Client: My target is a bacterial heme-binding protein, or possibly one domain of it: MRTCMLATMTVMFSIGTAQAQLFEKTALTLDGAKKIVAAAEAKAKAEGARVVIAVVDDGGSLLLLERLDEAQIASVNVGIDKARTAAIYRRPSKVFEEQVKNGRVSALALHGAVPLQGGVPILANGRVIGAIGVSGETPQQDEDIALAGAAAAATFTKP

The starting design is a 65-residue minibinder: SSAEYYKNFERMAAAKVKALADNASDDEIDEIFDKLSDELGGSLTNKAYADYFKKLAKHQKKAHQ

The predicted pose of the binder on its target:
């Protein structure tokens, strides 16, 4: 008589993490960058702000730059630098400014970063897909304009 | 660690989606993210995340009203 107690083997399926050599990621398109810049530009113009707006991909490479008339010329590269910082460190660039201000001078040596407020990540589905940097006004106004641009990505969809 | 910050970022991103779905007020949005930052240890990075998500949520709320 087979004792099929059917020992209800409580087989705990261990949900192991599969190791993979590839993963998929969402990439921001030029059309997406154009919509982000348009939203930031609308905020800047409503405030009479004269800024440079830079959108980069998640690797910190430039997708789109818009220089509003009369923006400070140095703001071209500073805007790009703020955007790159926010993309590759996945943080608002002001984090590094506050670290330096609090005495962490080693933050000045971080590769590819500037410790200057005005860069913020762009999100899709909770993941950083790029960043926007704004330069030309006060640090807080630059960041507020960048946030207005970044907010446009909330409605982005894949084809 | 970097892995922990990415989990915190994702948690706050989900909280933003829920706050907008719940039609949270500006004051409620501030409270949600201030509490999340404190729960996660209140580091400079988590405070910067909370500030970012508060402002992002408020922008997105206005765009849909």
């Amino acid at each position: 008589m087979r004792t099929c107690m059917l020992a209800t083997m409580t087989v705990m399926f261990s949900i192991g993490t599969a190791q993979a050599q590839l993963f998929e990621k969402t990439a921001l398109t030029l059309d997406g960058a154009k919509k982000i810049v348009a939203a930031a530009e609308a905020k800047a113009k409503a405030e009479g702000a004269r800024v440079v707006i830079a959108v980069v991909d998640d690797g910190g490479s430039l997708l789109l730059l818009e220089r509003l008339d009369e923006a400070q010329i140095a703001s071209v590269n500073v805007g790009i630098d703020k955007a790159r910082t926010a993309a590759i460190y996945r943080r608002p660039s002001k984090v590094f400014e506050e670290q330096v201000k609090n005495g962490r001078v080693s933050a000045l040596a971080l590769h590819g970063a500037v410790p200057l407020q005005g860069g913020v990540p762009i999100l899709a589905n909770g993941r950083v897909i790029g960043a926007i940097g704004v330069s030309g006004e006060t640090p807080q106004q630059d960041e507020d304009i960048a946030l207005a641009g970044a907010a446009a990505a909330a409605t982005f969809t894949k084809p | 660690s970097s892995a922990e910050y990415y989990k915190n970022f994702e948690r706050m991103a989900a909280a933003k989606v829920k706050a907008l779905a719940d039609n949270a007020s500006d004051d409620e949005i501030d409270e949600i993210f201030d509490k999340l930052s404190d729960e996660l240890g209140g580091s400079l990075t988590n405070k910067a995340y909370a500030d970012y998500f508060k402002k992002l949520a408020k922008h997105q709320k206005k765009a849909h009203q």

How does it sit?

Consultant: All structures and binding outcomes here are computational estimates, not measurements. The binder's third helix lays Y49, Y52, F53, L56, H59 and Q60 across a largely nonpolar target surface, including loop residue P92, strand residues V120, P121 and L123, and a helix bearing L147 and several alanines. Binder D51 and K55 form salt bridges with target K94 and D144. The binder's first helix adds contacts through Y6, F9, E10 and A13.

Client: Binder Y52 rests against target P92, V120, P121 and L147 and hydrogen-bonds to the P121 backbone. Is Y52I a downgrade from the start?

Consultant: Yes, a large predicted downgrade. The mutant has no reliable placement on the target. Isoleucine is nonpolar, but it probably cannot fill the ring's space, and it has no hydroxyl.

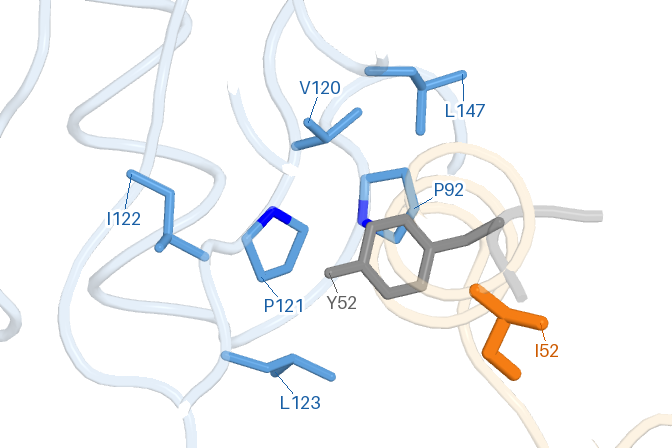
Y52I laid onto the earlier pose, with the old side chain gray, the new one orange, and target residues including P92, P121 and L147 blue. The close-ups each come from a single predicted structure, whose polar contacts are dashed; the text goes by what most predictions agree on, which may be fewer bonds.

Client: Suppose that same tyrosine is replaced through Y52W. Does this become a poorer binder?

Consultant: Yes, a far poorer one in the prediction, with no dependable pose. Aromatic character alone seems insufficient, and the larger ring may not fit.

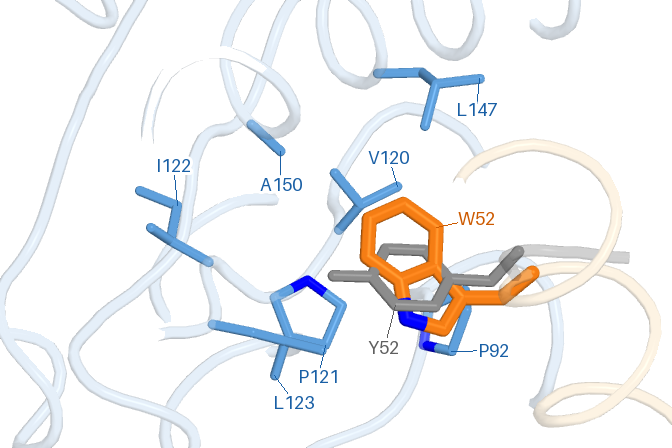
Y52W among target P92, V120, P121 and L147.

Client: Next door, binder F53 leans on target L123. Were the binder to carry F53W, how would it fare?

Consultant: Likely worse than the start. Its docking is uncertain, so there are no new contacts to explain the loss, though extra bulk is a possible cause.

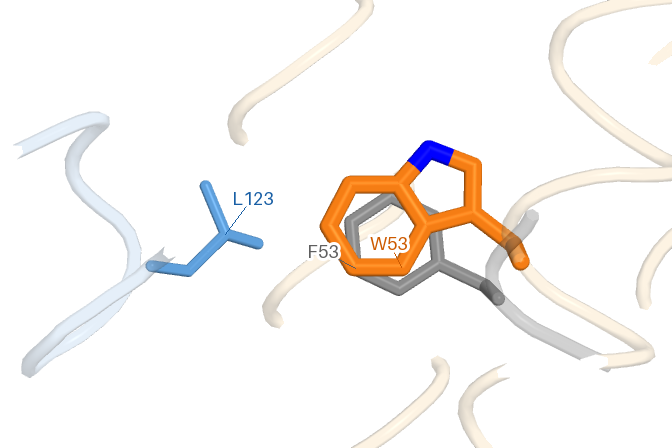
F53W beside target L123.

Client: Would Y52Q, replacing the ring between target P92 and L147, hurt the binder's grip?

Consultant: Yes, it is expected to weaken binding greatly, and no convincing pose emerges. Glutamine can donate a hydrogen bond but lacks a broad nonpolar face. I infer that the site wants tyrosine's combination of shape and hydroxyl. The start remains the working design.

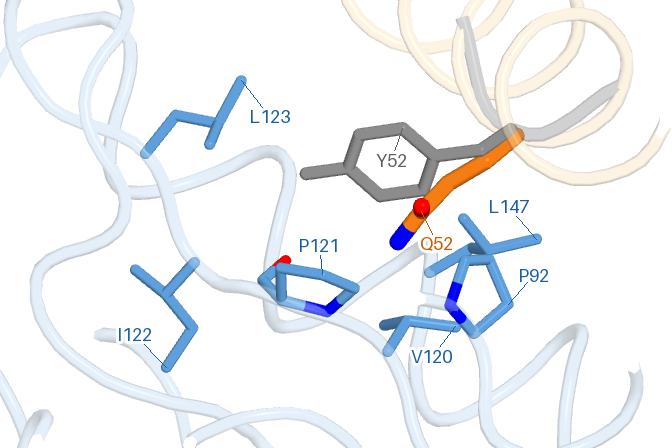
Y52Q laid onto the earlier pose near target P92, V120, P121 and L147.

Client: Near the end of the binder's third helix, Q60 contacts target A151 and A154, while H64 grazes target T155. How would you classify the effect of Q60S with H64L?

Consultant: Predicted binding is greatly increased, and both substitutions enter the working design. Binder L64 settles against target A154 and T155, S60 only brushes the two alanines, and binder Y49 gains contact with target V95. Leucine plausibly suits the methyl groups on this target helix, but neither substitution is isolated, so the credit belongs to the pair.

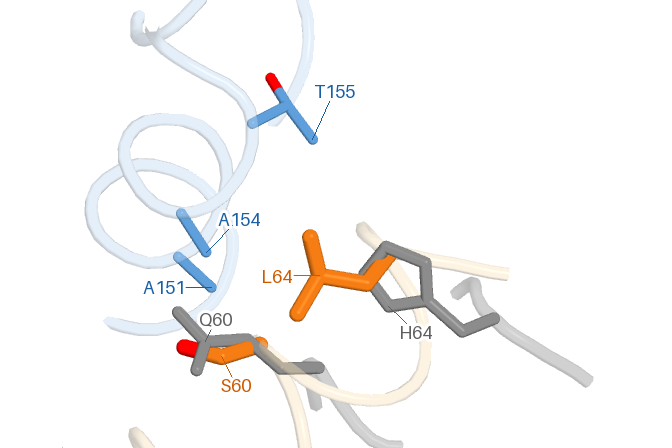
Q60S and H64L opposite target A151, A154 and T155.

Client: In the binder's first helix, F9 now covers target P121, L123 and V128. Which direction does affinity move with F9Q?

Consultant: Sharply downward, as modelled. Q9 hydrogen-bonds to the backbone of target R90 but gives up the nonpolar contacts, and binder Y49 loses target V95. A hydrogen bond apparently cannot repay uncovering that hydrophobic patch.

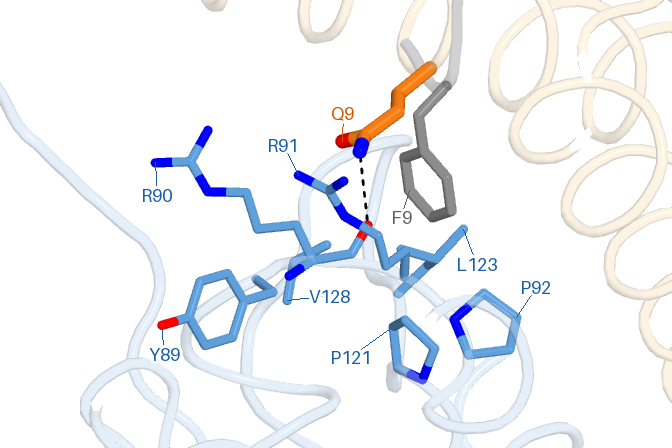
F9Q near target R90, P121, L123 and V128.

Client: Binder A63, near the chain's end, lightly touches target A151 and T155. Should A63S be considered a downgrade?

Consultant: Yes, a predicted downgrade. Serine keeps those faint contacts and also brushes target A152, which explains little. Its greater polarity or weaker preference for helices may be responsible.

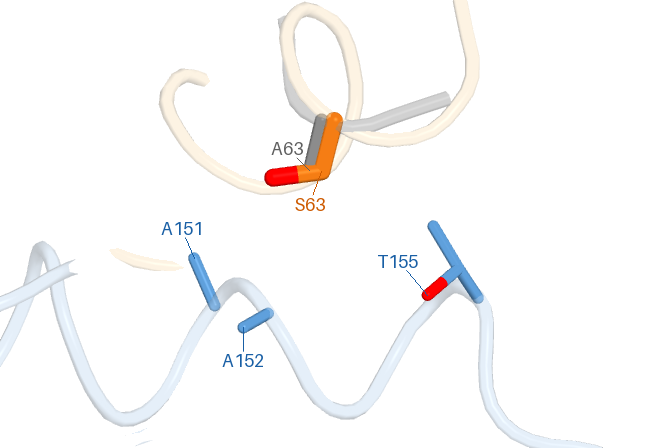
A63S beside target A151, A152 and T155.

Client: K16, in the binder's first helix, has no consistent target contact. Suppose K16F is present. Is the binder poorer?

Consultant: No, it is predicted to be better, and K16F joins the working design. The new ring reaches target L123, which binder F9, F53 and L56 also approach. It probably extends the hydrophobic cluster around that leucine, shielding more of it from water.

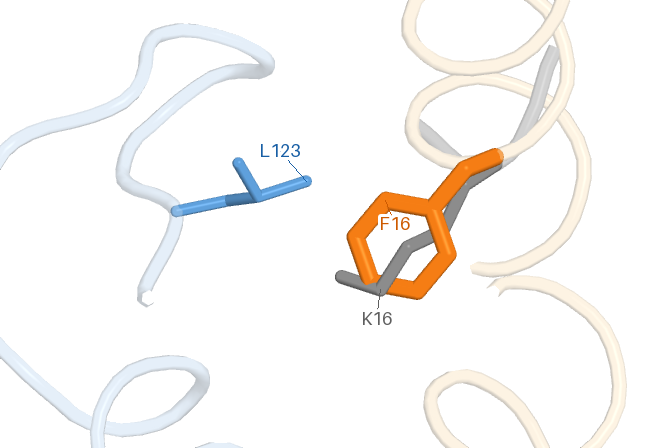
K16F and target L123.

Client: Binder F53 still rests on target L123. How would F53W fare in this newer background?

Consultant: Likely worse than the working design. This time W53 does sit on L123. Binder Y5, F9 and A48 gain contacts with target R91, V128 and K94, respectively, but binder Y6 loses its hydrogen bond and packing with target R90, and binder V17 leaves target N125. The larger ring may be shifting the whole interface.

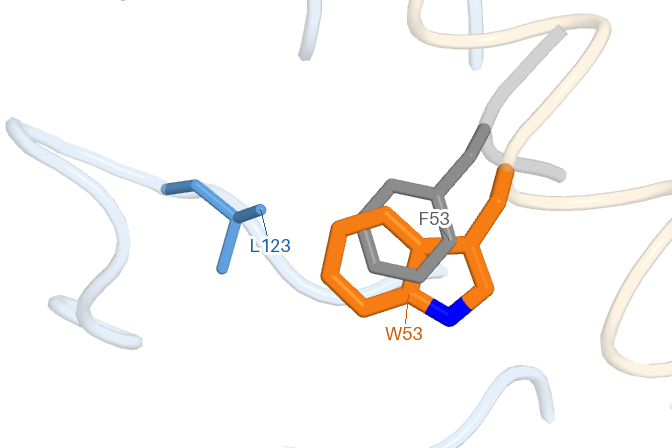
F53W next to target L123.

Client: On the binder's third helix, L44 skims target E98 and N102, and Y49 lies against target R91, P92 and V95. Would L44K with Y49E hurt the grip?

Consultant: No, predicted binding holds steady, and the pair is not kept. K44 contacts and hydrogen-bonds to target N102, while E49 forms a salt bridge with target R91. Binder Y5 and F9 also gain packing. However, the Y49 ring's contacts disappear, as do binder Y6's hydrogen bond to target R90 and binder K55's bridge to target D144. The gains and losses may cancel.

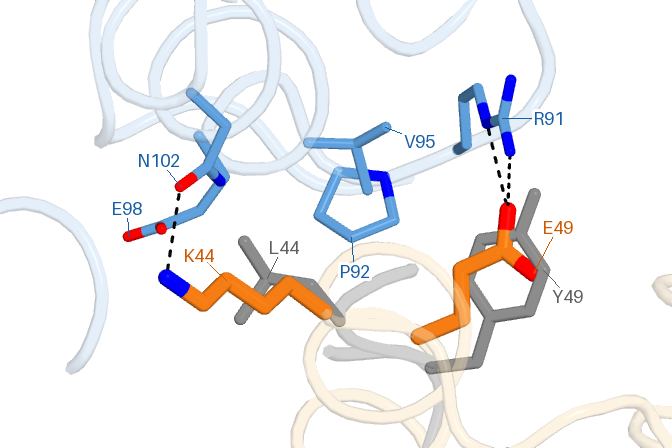
L44K and Y49E with target R91, P92, V95, E98 and N102.

Client: Y5, early in the binder's first helix, makes no lasting target contact. Does Y5D leave binding increased, decreased or unchanged?

Consultant: Essentially unchanged in the prediction, so Y5 stays. D5 forms a salt bridge with target R91, and binder L44 gains packing against target N102. Charged groups must shed water to pair, which may offset the attraction here.

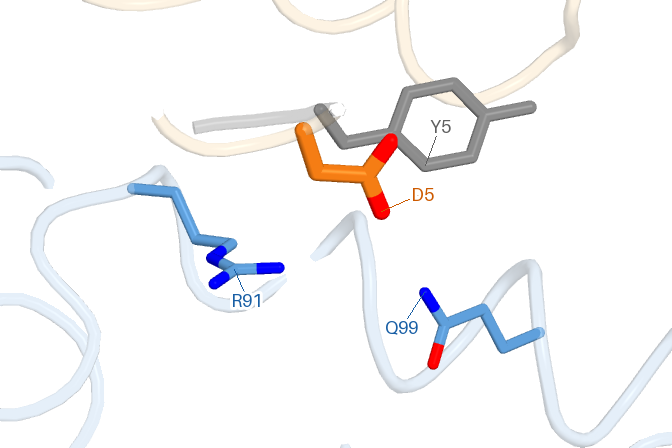
Y5D near target R91 and Q99.

Client: Its neighbour, binder Y6, lies along target R90 and hydrogen-bonds to it. Which way does affinity move with Y6D?

Consultant: Upward, as computed, and the working design takes Y6D. The aspartate trades those contacts for a salt bridge with target R91. Since D5 reaches the same arginine without benefit, position 6 may place the charge more favorably beside this positive loop.

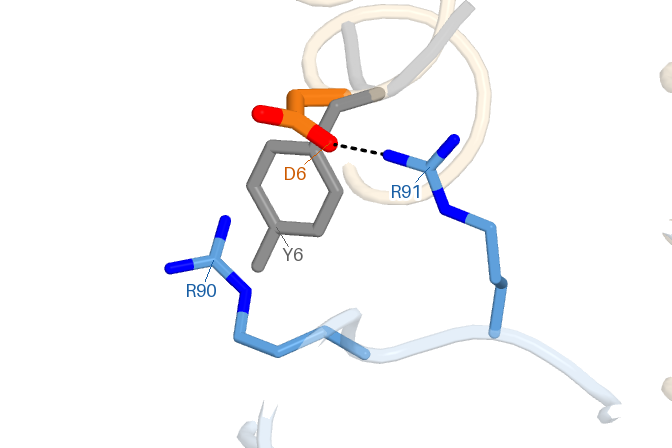
Y6D beside target R90 and R91.

Client: Back at binder F53, on target L123, is F53R a downgrade?

Consultant: Yes, a severe one by prediction, with no trustworthy bound arrangement. Arginine would bring a charge into a hydrophobic cluster, which is probably costly. Together with the tryptophan results, this suggests that both size and polarity matter here.

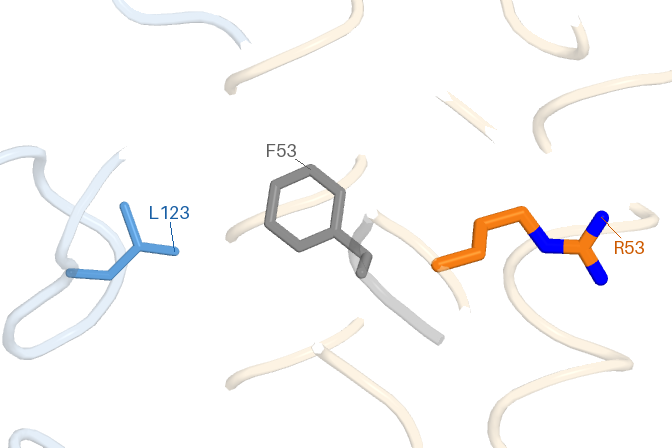
F53R laid onto the earlier pose beside target L123.

Client: Binder L56 shares target L123 with F53 and also meets target A150 and A151. Suppose F53W and L56V come together. Is the binder poorer?

Consultant: Yes, it is expected to be far poorer. W53 keeps L123, but V56 only grazes target L123 and L147. Among other shifts, binder D6 switches from target R91 to R90, and binder D51 loses its bridge to target K94. The shorter valine may add to the penalty seen with F53W, though L56V never appears alone.

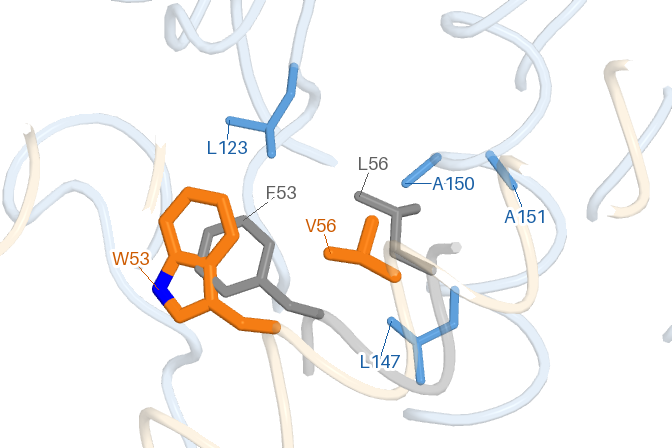
F53W and L56V with target L123, L147, A150 and A151.

Client: A48, on the binder's third helix, only just reaches target K94, V95 and E98. How would an A48I mutant fare?

Consultant: Likely better, and it becomes the working design. I48 fits against target P92, K94, V95 and E98. Binder F9, L44 and T45 gain contacts with target P121, E98 and V95, respectively, although binder D51 loses its bridge to target K94. Isoleucine seems to fill spare room, where even charged neighbours offer nonpolar carbon chains.

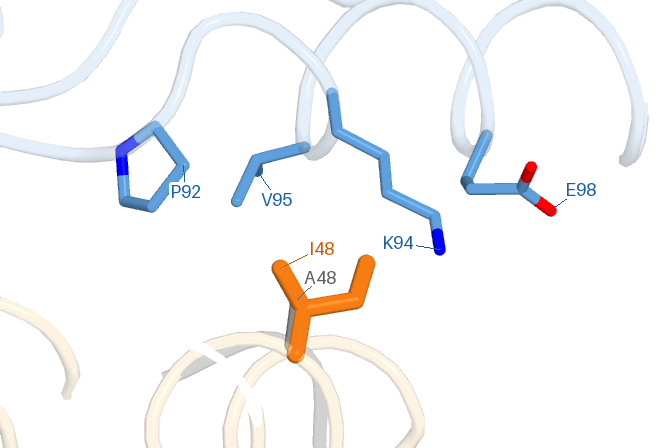
A48I among target P92, K94, V95 and E98.

Client: At opposite ends of the binder, S2 brushes target R91 and L64 rests on target A154 and T155. Would S2D with L64Q hurt the grip?

Consultant: Yes, modelled binding weakens greatly, and the pose becomes uncertain. Losing leucine's nonpolar contact is a plausible cause, but its effect cannot be separated from that of S2D.

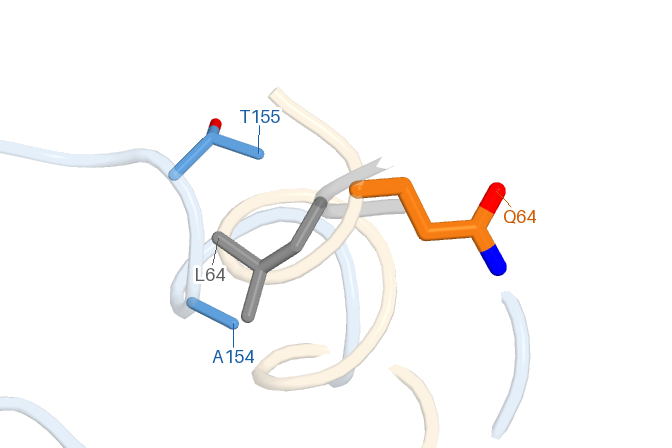
L64Q laid onto the earlier pose near target A154 and T155.

Client: Binder Y49 still contacts target R91, P92 and V95. Where does affinity go with Y49F?

Consultant: Predicted affinity stays about where it is, so Y49 remains. Phenylalanine keeps the same partners, though binder F9 loses contact with target V128. The hydroxyl at position 49 appears dispensable.

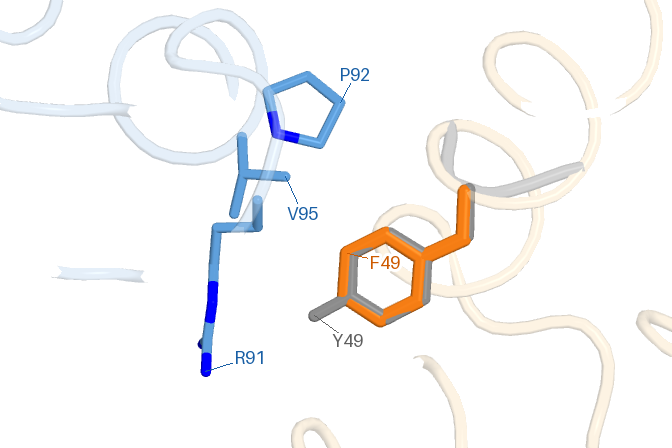
Y49F beside target R91, P92 and V95.

Client: Which design comes out best overall?

Consultant: The one carrying Y6D, K16F, A48I, Q60S and H64L. Its interface is confidently modelled, and it is predicted to bind far better than the start: SSAEYDKNFERMAAAFVKALADNASDDEIDEIFDKLSDELGGSLTNKIYADYFKKLAKHSKKALQ

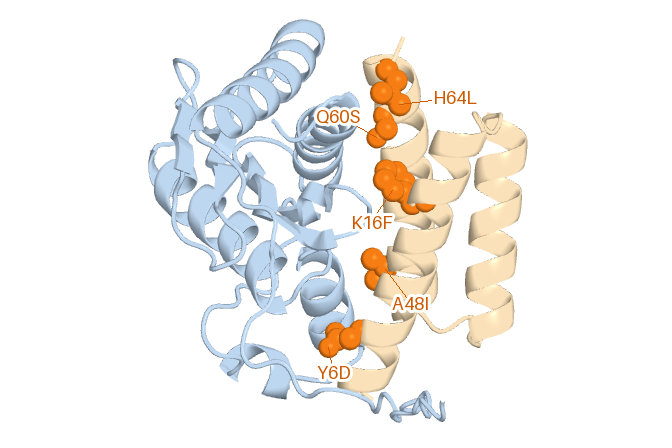
The final complex, with the target pale blue, the binder pale orange, and side chains that differ from the start as orange spheres.

Client: What does this target want from a binder?

Consultant: The predictions favor a broad, closely fitted nonpolar face. At its centre is binder Y52, packed between target P92, V120, P121 and L147 and hydrogen-bonded to the backbone. Around target L123, they favor phenylalanines at binder positions 9, 16 and 53, with leucine retained at 56. Isoleucine at 48 covers the region around target V95, while L64, accompanied by S60 and A63, covers the helix around target A154.

At the edge, they favor aspartate at binder position 6, facing target R91. Positions 5, 44 and 49 look more tolerant, and an added salt bridge does not guarantee a gain. The predictions argue against replacing Y52, putting polar side chains at 9, 53 or 63, or enlarging F53. Shortening L56 and making L64 polar also look unfavorable, though that evidence comes only from paired substitutions.